The target is a DUF2726 domain-containing protein from Alphaproteobacteria.

Target sequence: MNKSETRVFAALERAVSEESPRWRVMAQVSLGEILASPNEEAYRAINSKRVDFLLIDEAGMPLHAIEYQGAGHHQGSAAARDAVKREALRRAEIGYIEVMPGDTPSELKGLITKLVAKQKNGSILPA

Starting antibody Fv, with heavy chain (HC) and light chain (LC) each numbered sequentially: VH: QVQLVETGGGLVQPGGSLRLSCEASEITISKYYMTWVRQAPGKGLEWVSLITLDGNTFLSDSLKGRFTVSRDNSKNTMNLEMNSLRAGDTAVYYCARVLGLGRFLMDVWGQGTTVTVSS VL: AIQLTQSPSSLSASVGDRVTITCQATHDIKKYLNWYQQKPGKAPKLLIYDSNKLHTGVPSRFSGSGFGTTFTFTISSLQPEDIATYFCHQRNSGAIIFGPGTKVEIK

Predicted structure:
């Protein structure tokens, strides 16, 4: 990870520890390791792709992928770069979220708060 | 052929400790998510723990504080350290490769190692 | 807590019979229900994933169906090598859960 991604990772870890302490944040996660299936053709299409961060629950379930949009985010590259990732994650019902270099720790905490609320309303919860 | 082999099971008294090992051949375990699953005599399967590629560990809530999962990449092994053992921990312990963290499909299993906790 | 139940708990059938096992979840798990076979003294083996998809190398006599809370597993023509306990398994938020198993025997 570069310096900017390391700062975002630390801020996400802090936000998760405060807002949803049973969740964890993983960095530099292979889509193949998240989404693998016995169908090798579909697996090969995503195996080399990565997400910058992944929110996971206390049993390791992938909840949301978070992509850091680097210094060039307004070049429009997010949509072009992400079509395969976005569709694969959508089919797996894993959130796809983009964060920007200017996002503050407080804004990232607010993001986590919203994701926690959405997860409880729209997910299968342990009884 | 890909194989997982568990070792380290045995008879132990309540309150005792054991260390199980899962050694892989023909795969590099650090490239996969790996899990422990146990089965008490005559009972179903129960998830125990997960270790991720970057070494993050997850444990079933009922085992938190007593069990620890780890990986030794140089030996291509995953380990389960079990402390404060109780009669309810008597089971066959399997290691397995997780194919896809989202679906949690366990496509390669070891043959298991038996832990018996008895006075 | 999230639970899976299976029915029947055991059954005996003749070679060639159609066998059906039901798995019920306490909440909606969509398609995310898998089936494993465990032969006596052996480790479990993945048969079916995502409710109805056969794992590589699994004979076509095995099938699955269901969505939401009720799932079925079927052996269209029981063979002697199918003596095993069959477990459903689900993965969702906060849980990795197995059903209690259904033991299948030959008469």
């Amino acid at each position: 990870m570069n310096k900017s991604e390391t700062r975002v990772f630390a801020a996400l870890e802090r936000a998760v520890s405060e807002e949803s302490p049973r969740w964890r944040v993983m960095a530099q996660v292979s889509l193949g390791e998240i989404l693998a299936s016995p169908n090798e053709e579909a697996y090969r299409a995503i195996n080399s792709k990565r997400v910058d961060f992944l929110l996971i629950d206390e049993a390791g379930m992938p909840l949301h992928a978070i992509e850091y949009q680097g210094a060039g985010h307004h070049q429009g590259s997010a949509a072009a770069r992400d079509a395969v990732k976005r569709e694969a994650l959508r089919r797996a019902e894993i959130g796809y979220i983009e964060v920007m270099p200017g996002d503050t720790p407080s804004e990232l905490k607010g993001l986590i708060t919203k994701l926690v609320a959405k997860q409880k309303n729209g997910s299968i919860l342990p009884a | 052929q890909v194989q997982l082999v568990e070792t380290g099971g045995g008879l132990v008294q309540p309150g005792g400790s054991l260390r199980l090992s899962c050694e892989a051949s023909e795969i590099t375990i650090s490239k996969y998510y790996m899990t422990w699953v146990r089965q008490a005599p005559g009972k179903g399967l129960e998830w125990v723990s997960l270790i991720t590629l970057d070494g993050n560990t997850f444990l079933s809530d009922s085992l938190k504080g007593r069990f620890t999962v780890s990986r030794d990449n140089s030996k291509n092994t995953m380990n389960l350290e079990m402390n404060s053992l109780r009669a309810g921990d008597t089971a066959v312990y399997y290691c397995a490769r997780v194919l896809g963290l989202g679906r949690f499909l366990m496509d390669v299993w070891g043959q298991g190692t038996t832990v018996t906790v008895s006075s | 807590a999230i639970q899976l139940t299976q029915s029947p708990s055991s059954l005996s059938a003749s070679v060639g019979d159609r066998v059906t096992i039901t798995c019920q979840a306490t909440h909606d798990i969509k398609k995310y229900l898998n089936w494993y076979q465990q032969k006596p003294g052996k480790a479990p083996k993945l048969l079916i994933y995502d409710s109805n998809k056969l794992h590589t190398g699994v004979p076509s006599r095995f099938s699955g169906s269901g969505f939401g809370t009720t799932f079925t597993f079927t052996i269209s023509s029981l063979q002697p090598e199918d003596i095993a306990t069959y477990f459903c398994h689900q993965r969702n938020s906060g849980a990795i859960i197995f059903g209690p198993g259904t033991k299948v025997e030959i008469k």

Every structure and binding effect described here comes from computation, and none has been measured.

The first mutant carries HC Phe58Asn, in CDR-H2, where the phenylalanine rests against target Arg24, Ile56, Glu58 and Gly60. It is predicted to bind far worse than the parent sequence, meaning the best design so far, and cannot be placed reliably on the target. A small polar amide probably cannot replace the broad nonpolar face of the ring.

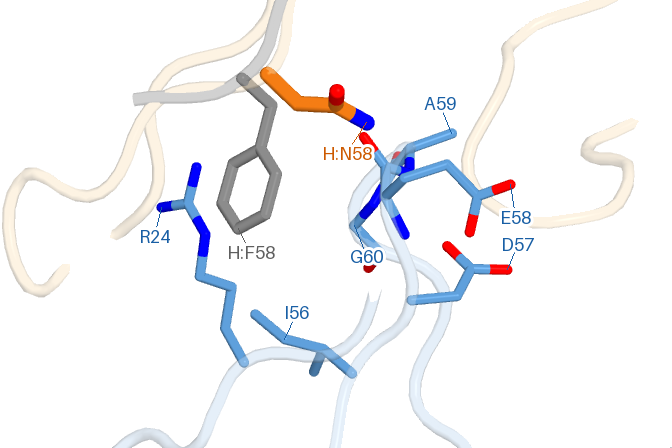
HC Phe58Asn on the parent's pose near target Arg24, Ile56, Glu58 and Gly60, with the old side chain gray, the new one orange and target residues blue. Dashes in these pictures mark polar contacts in a single prediction; a bond that most other predictions lack is treated as absent in the text.

In the same loop, HC Thr52Asn replaces a threonine that touches target Met26. Predicted binding is again far worse, with no dependable model of the complex. Threonine's methyl group may suit the greasy methionine in a way that asparagine does not.

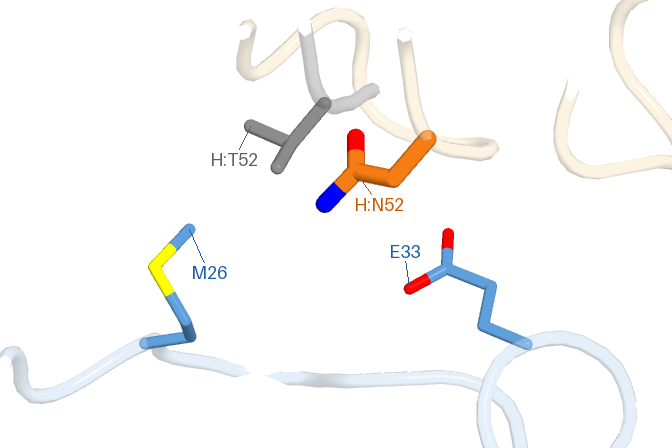
HC Thr52Asn beside target Met26 and Glu33.

HC Gly102Ala adds a methyl group in CDR-H3, at a residue whose backbone hydrogen-bonds to that of target Ile34. This mutant is predicted to bind better and becomes the parent sequence. The hydrogen bond stays and HC Leu101 loses its contact with target Gly60, so the contacts do not explain the gain. Alanine allows fewer backbone conformations than glycine and may steady the loop.

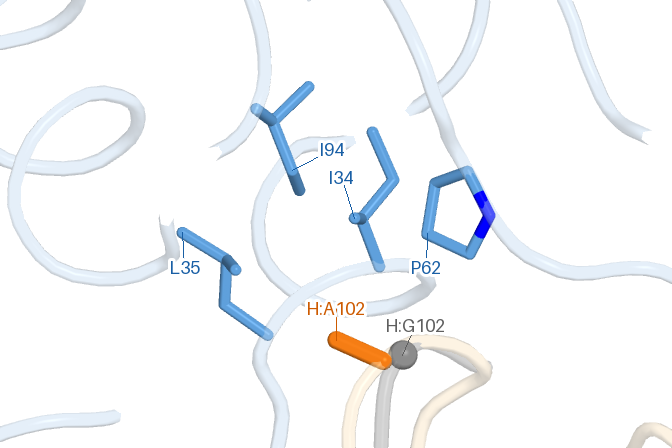
HC Gly102Ala with target Ile34, Leu35, Pro62 and Ile94.

LC His55Phe exchanges a CDR-L2 ring that lies against target Pro38. Predicted binding is about the same, so histidine stays. Phenylalanine also covers the proline, suggesting that either flat ring will serve. Elsewhere, HC Ala102 gains packing against target Ile34, while HC Arg103 lets go of target Leu35 and Ser37.

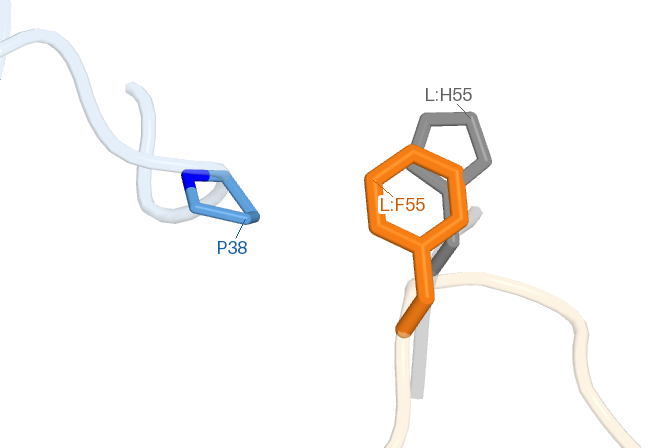
LC His55Phe next to target Pro38.

Two CDR-L3 swaps come together in LC Ser93Gly and LC Gly94Asp. The serine hydrogen-bonds to target Asp57 and Gln119, and the glycine's backbone bonds to that same Asp57. The pair is predicted to bind far worse, and its placement is uncertain. A new carboxylate near target Asp57 and Glu58 could be repelled, though this mutant alone cannot separate the swaps.

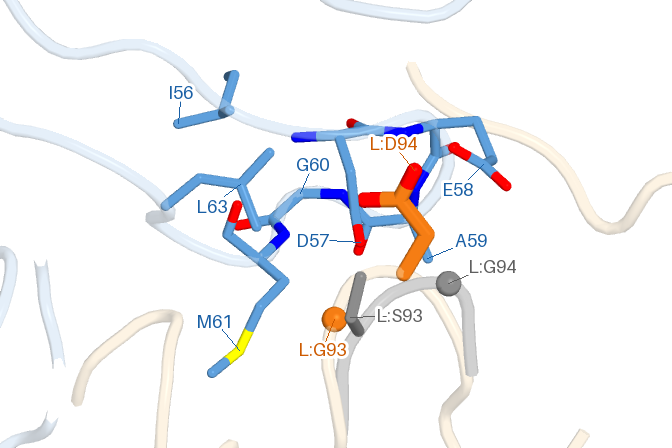
LC Ser93Gly and LC Gly94Asp on the parent's pose, along target residues Ile56 to Met61.

LC Ile29Leu alters a CDR-L1 residue that grazes target Ile124, and LC Tyr49Arg replaces a framework ring lying on target Pro38. Together they are predicted to bind far worse. The leucine has no consistent target contact. The arginine still meets the proline, but HC Leu99 loses target Ser37 and Pro38, and HC Arg103 loses its bond to target Leu35. A flexible, charged side chain may support this patch less well than a ring, although either swap could be responsible.

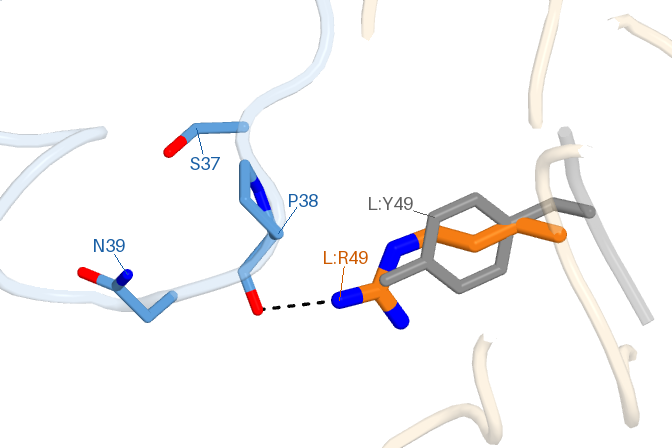
LC Tyr49Arg near target Ser37, Pro38 and Asn39.

HC Leu101Phe enlarges a CDR-H3 residue that touches target Pro62 and makes backbone hydrogen bonds with target Glu33 and Ile34. The mutant is predicted to bind far worse, and no convincing complex emerges. Both side chains are hydrophobic, so shape is the likely issue: the rigid ring may not fit while the backbone holds its bonds.

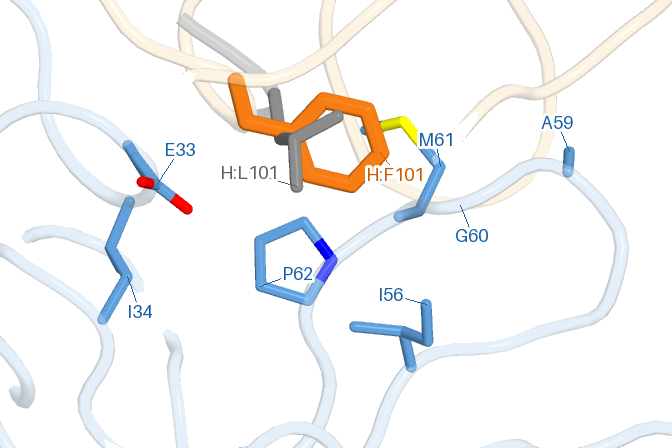
HC Leu101Phe among target Glu33, Ile34, Ile56 and Pro62.

HC Leu99Ile, in CDR-H3, is paired with LC Tyr49Leu. The original leucine lies along target Ala36, Ser37 and Pro38, and the tyrosine shares that proline. Predicted binding is worse. The isoleucine makes no lasting contact, and the new LC leucine only brushes the proline. HC Leu105 also loses the proline, and HC Arg103 loses target Leu35 and Ser37, so the packing around this loop appears to loosen as a whole.

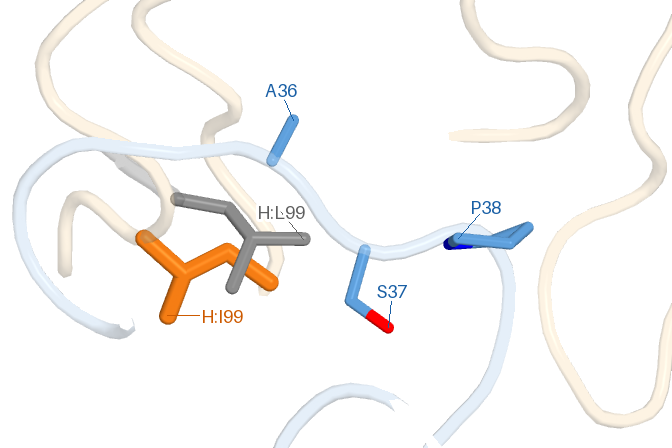
HC Leu99Ile beside target Ala36, Ser37 and Pro38.

HC Tyr33Leu replaces a CDR-H1 ring that leans on target Glu33, while LC Ser93Gly removes the hydroxyl bonded to target Asp57 and Gln119. The combination is predicted to bind better, and both swaps enter the parent sequence. The leucine keeps the Glu33 contact, and the glycine only skims Asp57. HC Leu53 gains a backbone hydrogen bond to target Glu33, and HC Leu101 now packs against target Glu33 and Ile56. An unfavorable approach of HC Lys64 to target Arg22 disappears, as do the HC Arg103 contacts.

The smaller HC residue may let neighboring loops settle closer, but neither swap can be credited alone. Since glycine is tolerated here at LC 93, LC Gly94Asp becomes the likelier cause of the earlier CDR-L3 loss.

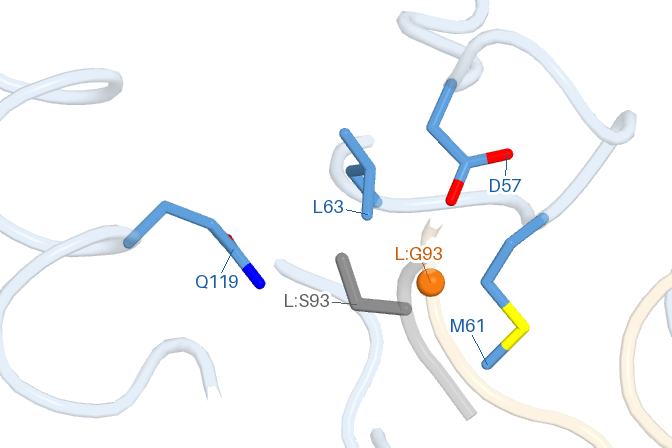
LC Ser93Gly with target Asp57, Met61, Leu63 and Gln119.

HC Leu53Tyr changes a CDR-H2 residue that touches target Glu33 and bonds to it through the backbone. Predicted binding hardly moves, and leucine is retained. Tyrosine preserves both interactions, so there seems to be room for it. Elsewhere, LC Ala1 picks up target Ala127 and HC Leu101 loses target Ile56.

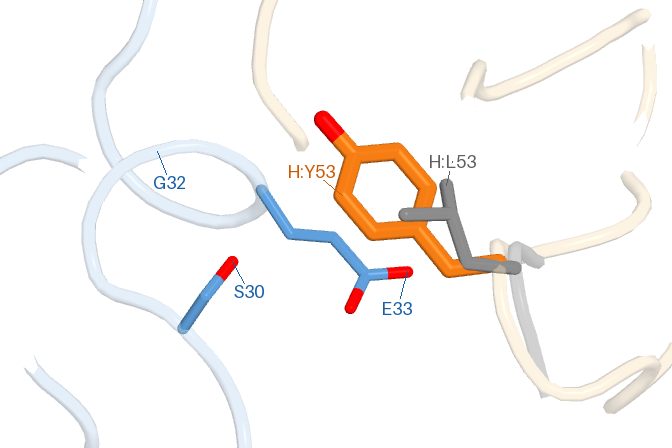
HC Leu53Tyr near target Ser30, Gly32 and Glu33.

HC Leu101Phe returns, now with LC His55Tyr. In this parent the leucine packs against target Glu33, Ile56 and Pro62 alongside its backbone bonds, and the histidine touches target Pro38. The mutant is predicted to bind far worse and has no trustworthy pose. HC Leu101Phe had that effect by itself, so we learn little about the tyrosine.

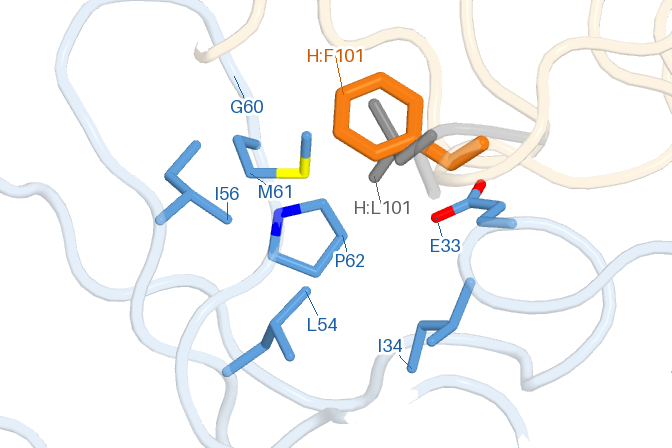
HC Leu101Phe surrounded by target Glu33, Ile34, Leu54, Ile56 and Pro62.

HC Phe58Leu and HC Leu101Ser shrink two side chains that share target Ile56. The phenylalanine also covers target Arg24 and Glu58 through Gly60, and the leucine reaches target Glu33 and Pro62. Predicted binding is far worse, with no clear docking arrangement. Both swaps remove nonpolar surface from the same patch, a plausible cause whose shares cannot be assigned.

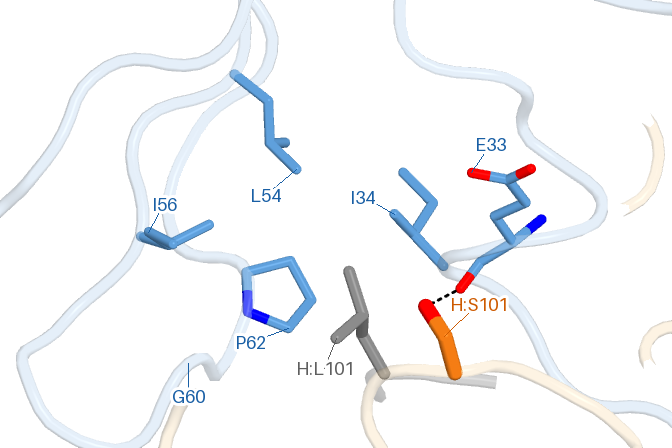
HC Leu101Ser with target Glu33, Ile34, Ile56 and Pro62.

HC Leu99Ile now appears alone, at the leucine spanning target Ala36 to Pro38. It is predicted to bind about as well as the parent sequence, which is kept. Isoleucine holds Ala36 and Ser37 but gives up the proline. This tolerance points toward LC Tyr49Leu in the earlier pairing, although the parent has changed since then.

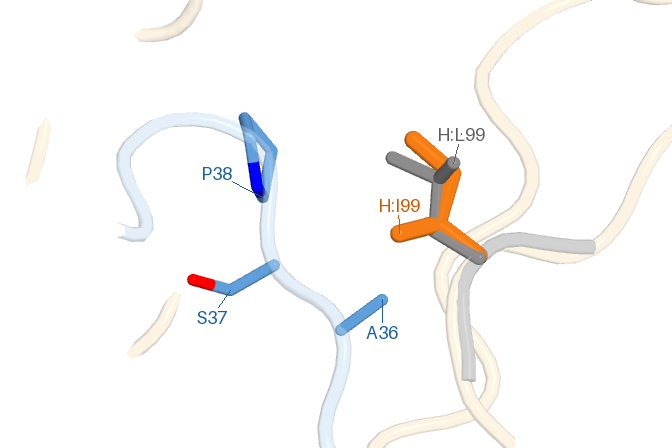
HC Leu99Ile along target Ala36, Ser37 and Pro38.

HC Phe58Tyr adds a hydroxyl to the ring lying on target Arg24, Ile56 and Glu58 through Gly60, and HC Leu105Phe enlarges a CDR-H3 contact with target Pro38. This mutant is predicted to bind far worse, and its position on the target is unresolved. The hydroxyl may lack room or a partner, or the new ring may crowd the proline.

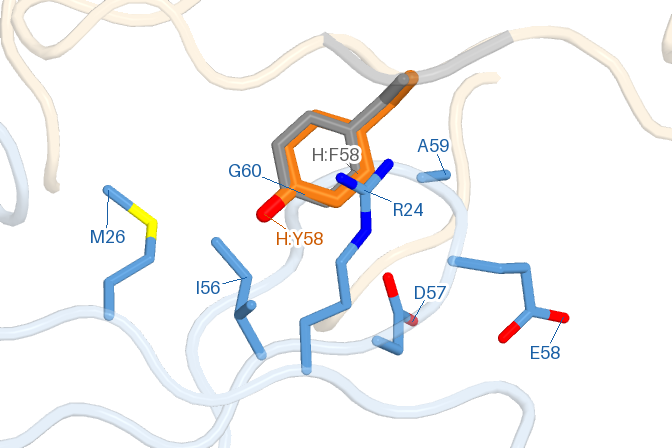
HC Phe58Tyr on the parent's pose near target Arg24, Met26, Ile56 and Gly60.

HC Asp54Thr changes a CDR-H2 residue in glancing contact with target Ala27. It comes with LC Arg91Gly, which removes a CDR-L3 side chain that hydrogen-bonds to the backbone of target Ala59 and Gly60 and lies against target Met61. Predicted binding is far worse. The threonine grazes target Gln28, and the glycine scarcely reaches Met61. HC Phe58 also loses target Glu58, and HC Leu101 loses target Ile56. The missing arginine bonds are the likelier cause, though that swap is not isolated.

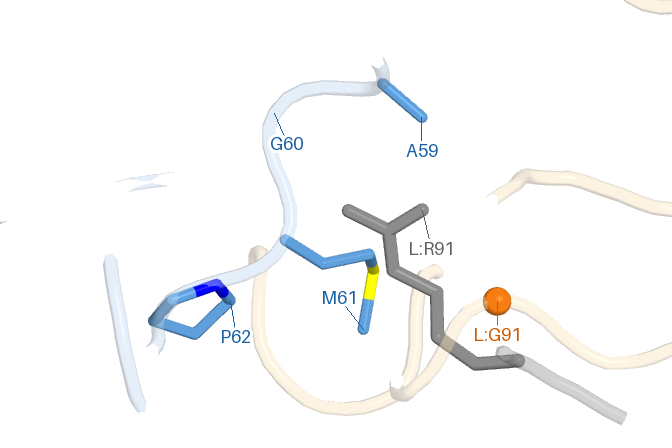
LC Arg91Gly beside target Ala59, Gly60, Met61 and Pro62.

HC Leu53Thr puts a small polar side chain at the position that packs against target Glu33 and bonds to it through the backbone. Predicted binding is essentially unchanged, so leucine remains. Threonine keeps both interactions and adds a hydrogen bond to the glutamate. That bond may merely repay the cost of displacing water.

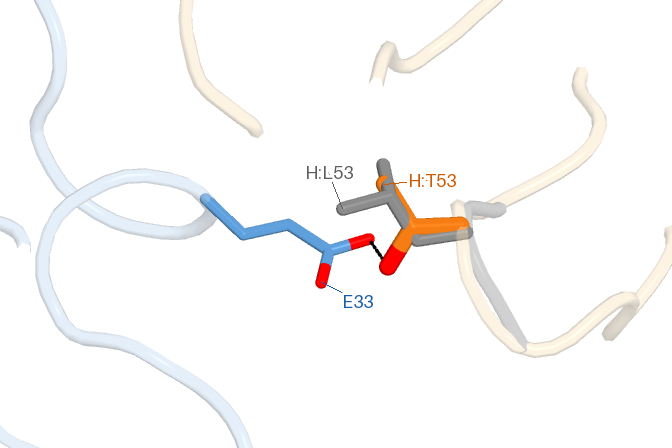
HC Leu53Thr next to target Glu33.

The best design overall carries HC Tyr33Leu, HC Gly102Ala and LC Ser93Gly. It is predicted to bind far better than the starting antibody, with a confidently modelled interface.

Final sequence: VH: QVQLVETGGGLVQPGGSLRLSCEASEITISKYLMTWVRQAPGKGLEWVSLITLDGNTFLSDSLKGRFTVSRDNSKNTMNLEMNSLRAGDTAVYYCARVLGLARFLMDVWGQGTTVTVSS VL: AIQLTQSPSSLSASVGDRVTITCQATHDIKKYLNWYQQKPGKAPKLLIYDSNKLHTGVPSRFSGSGFGTTFTFTISSLQPEDIATYFCHQRNGGAIIFGPGTKVEIK

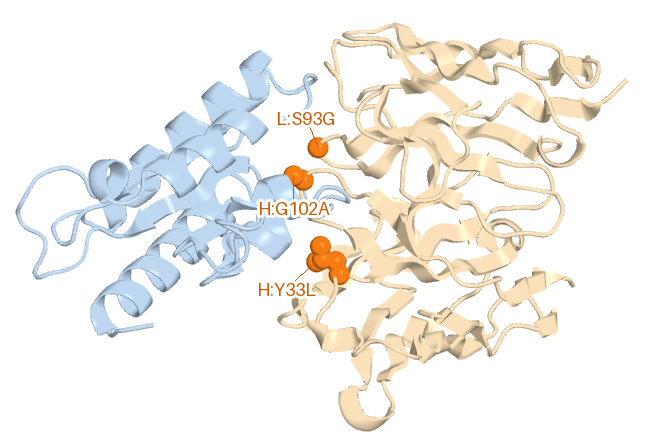
The whole final complex, with the target pale blue, the binder pale orange and the side chains that differ from the start as orange spheres.

The predictions favor closely fitted nonpolar side chains around target Ile56: phenylalanine at HC 58 and leucine at HC 101, with threonine at HC 52 against target Met26. The backbone at HC 101 and 102 should stay paired with target Glu33 and Ile34, and alanine is preferred to glycine at HC 102. Leucine at HC 33 and glycine at LC 93 are favored as a pair.

Evidence from paired swaps also supports keeping LC Tyr49 and HC Leu105 on target Pro38, and LC Arg91 on the backbone of target Ala59 and Gly60. The salt bridges from HC Asp61 to target Arg22 and from LC Lys30 to target Glu93 persist but are untested. There is more freedom at HC 53, which accepts leucine, tyrosine or threonine, at HC 99, which accepts leucine or isoleucine, and at LC 55, which accepts histidine or phenylalanine. The predictions argue against asparagine at HC 52 or 58, phenylalanine at HC 101 and, less certainly, an acidic residue at LC 94 facing target Asp57.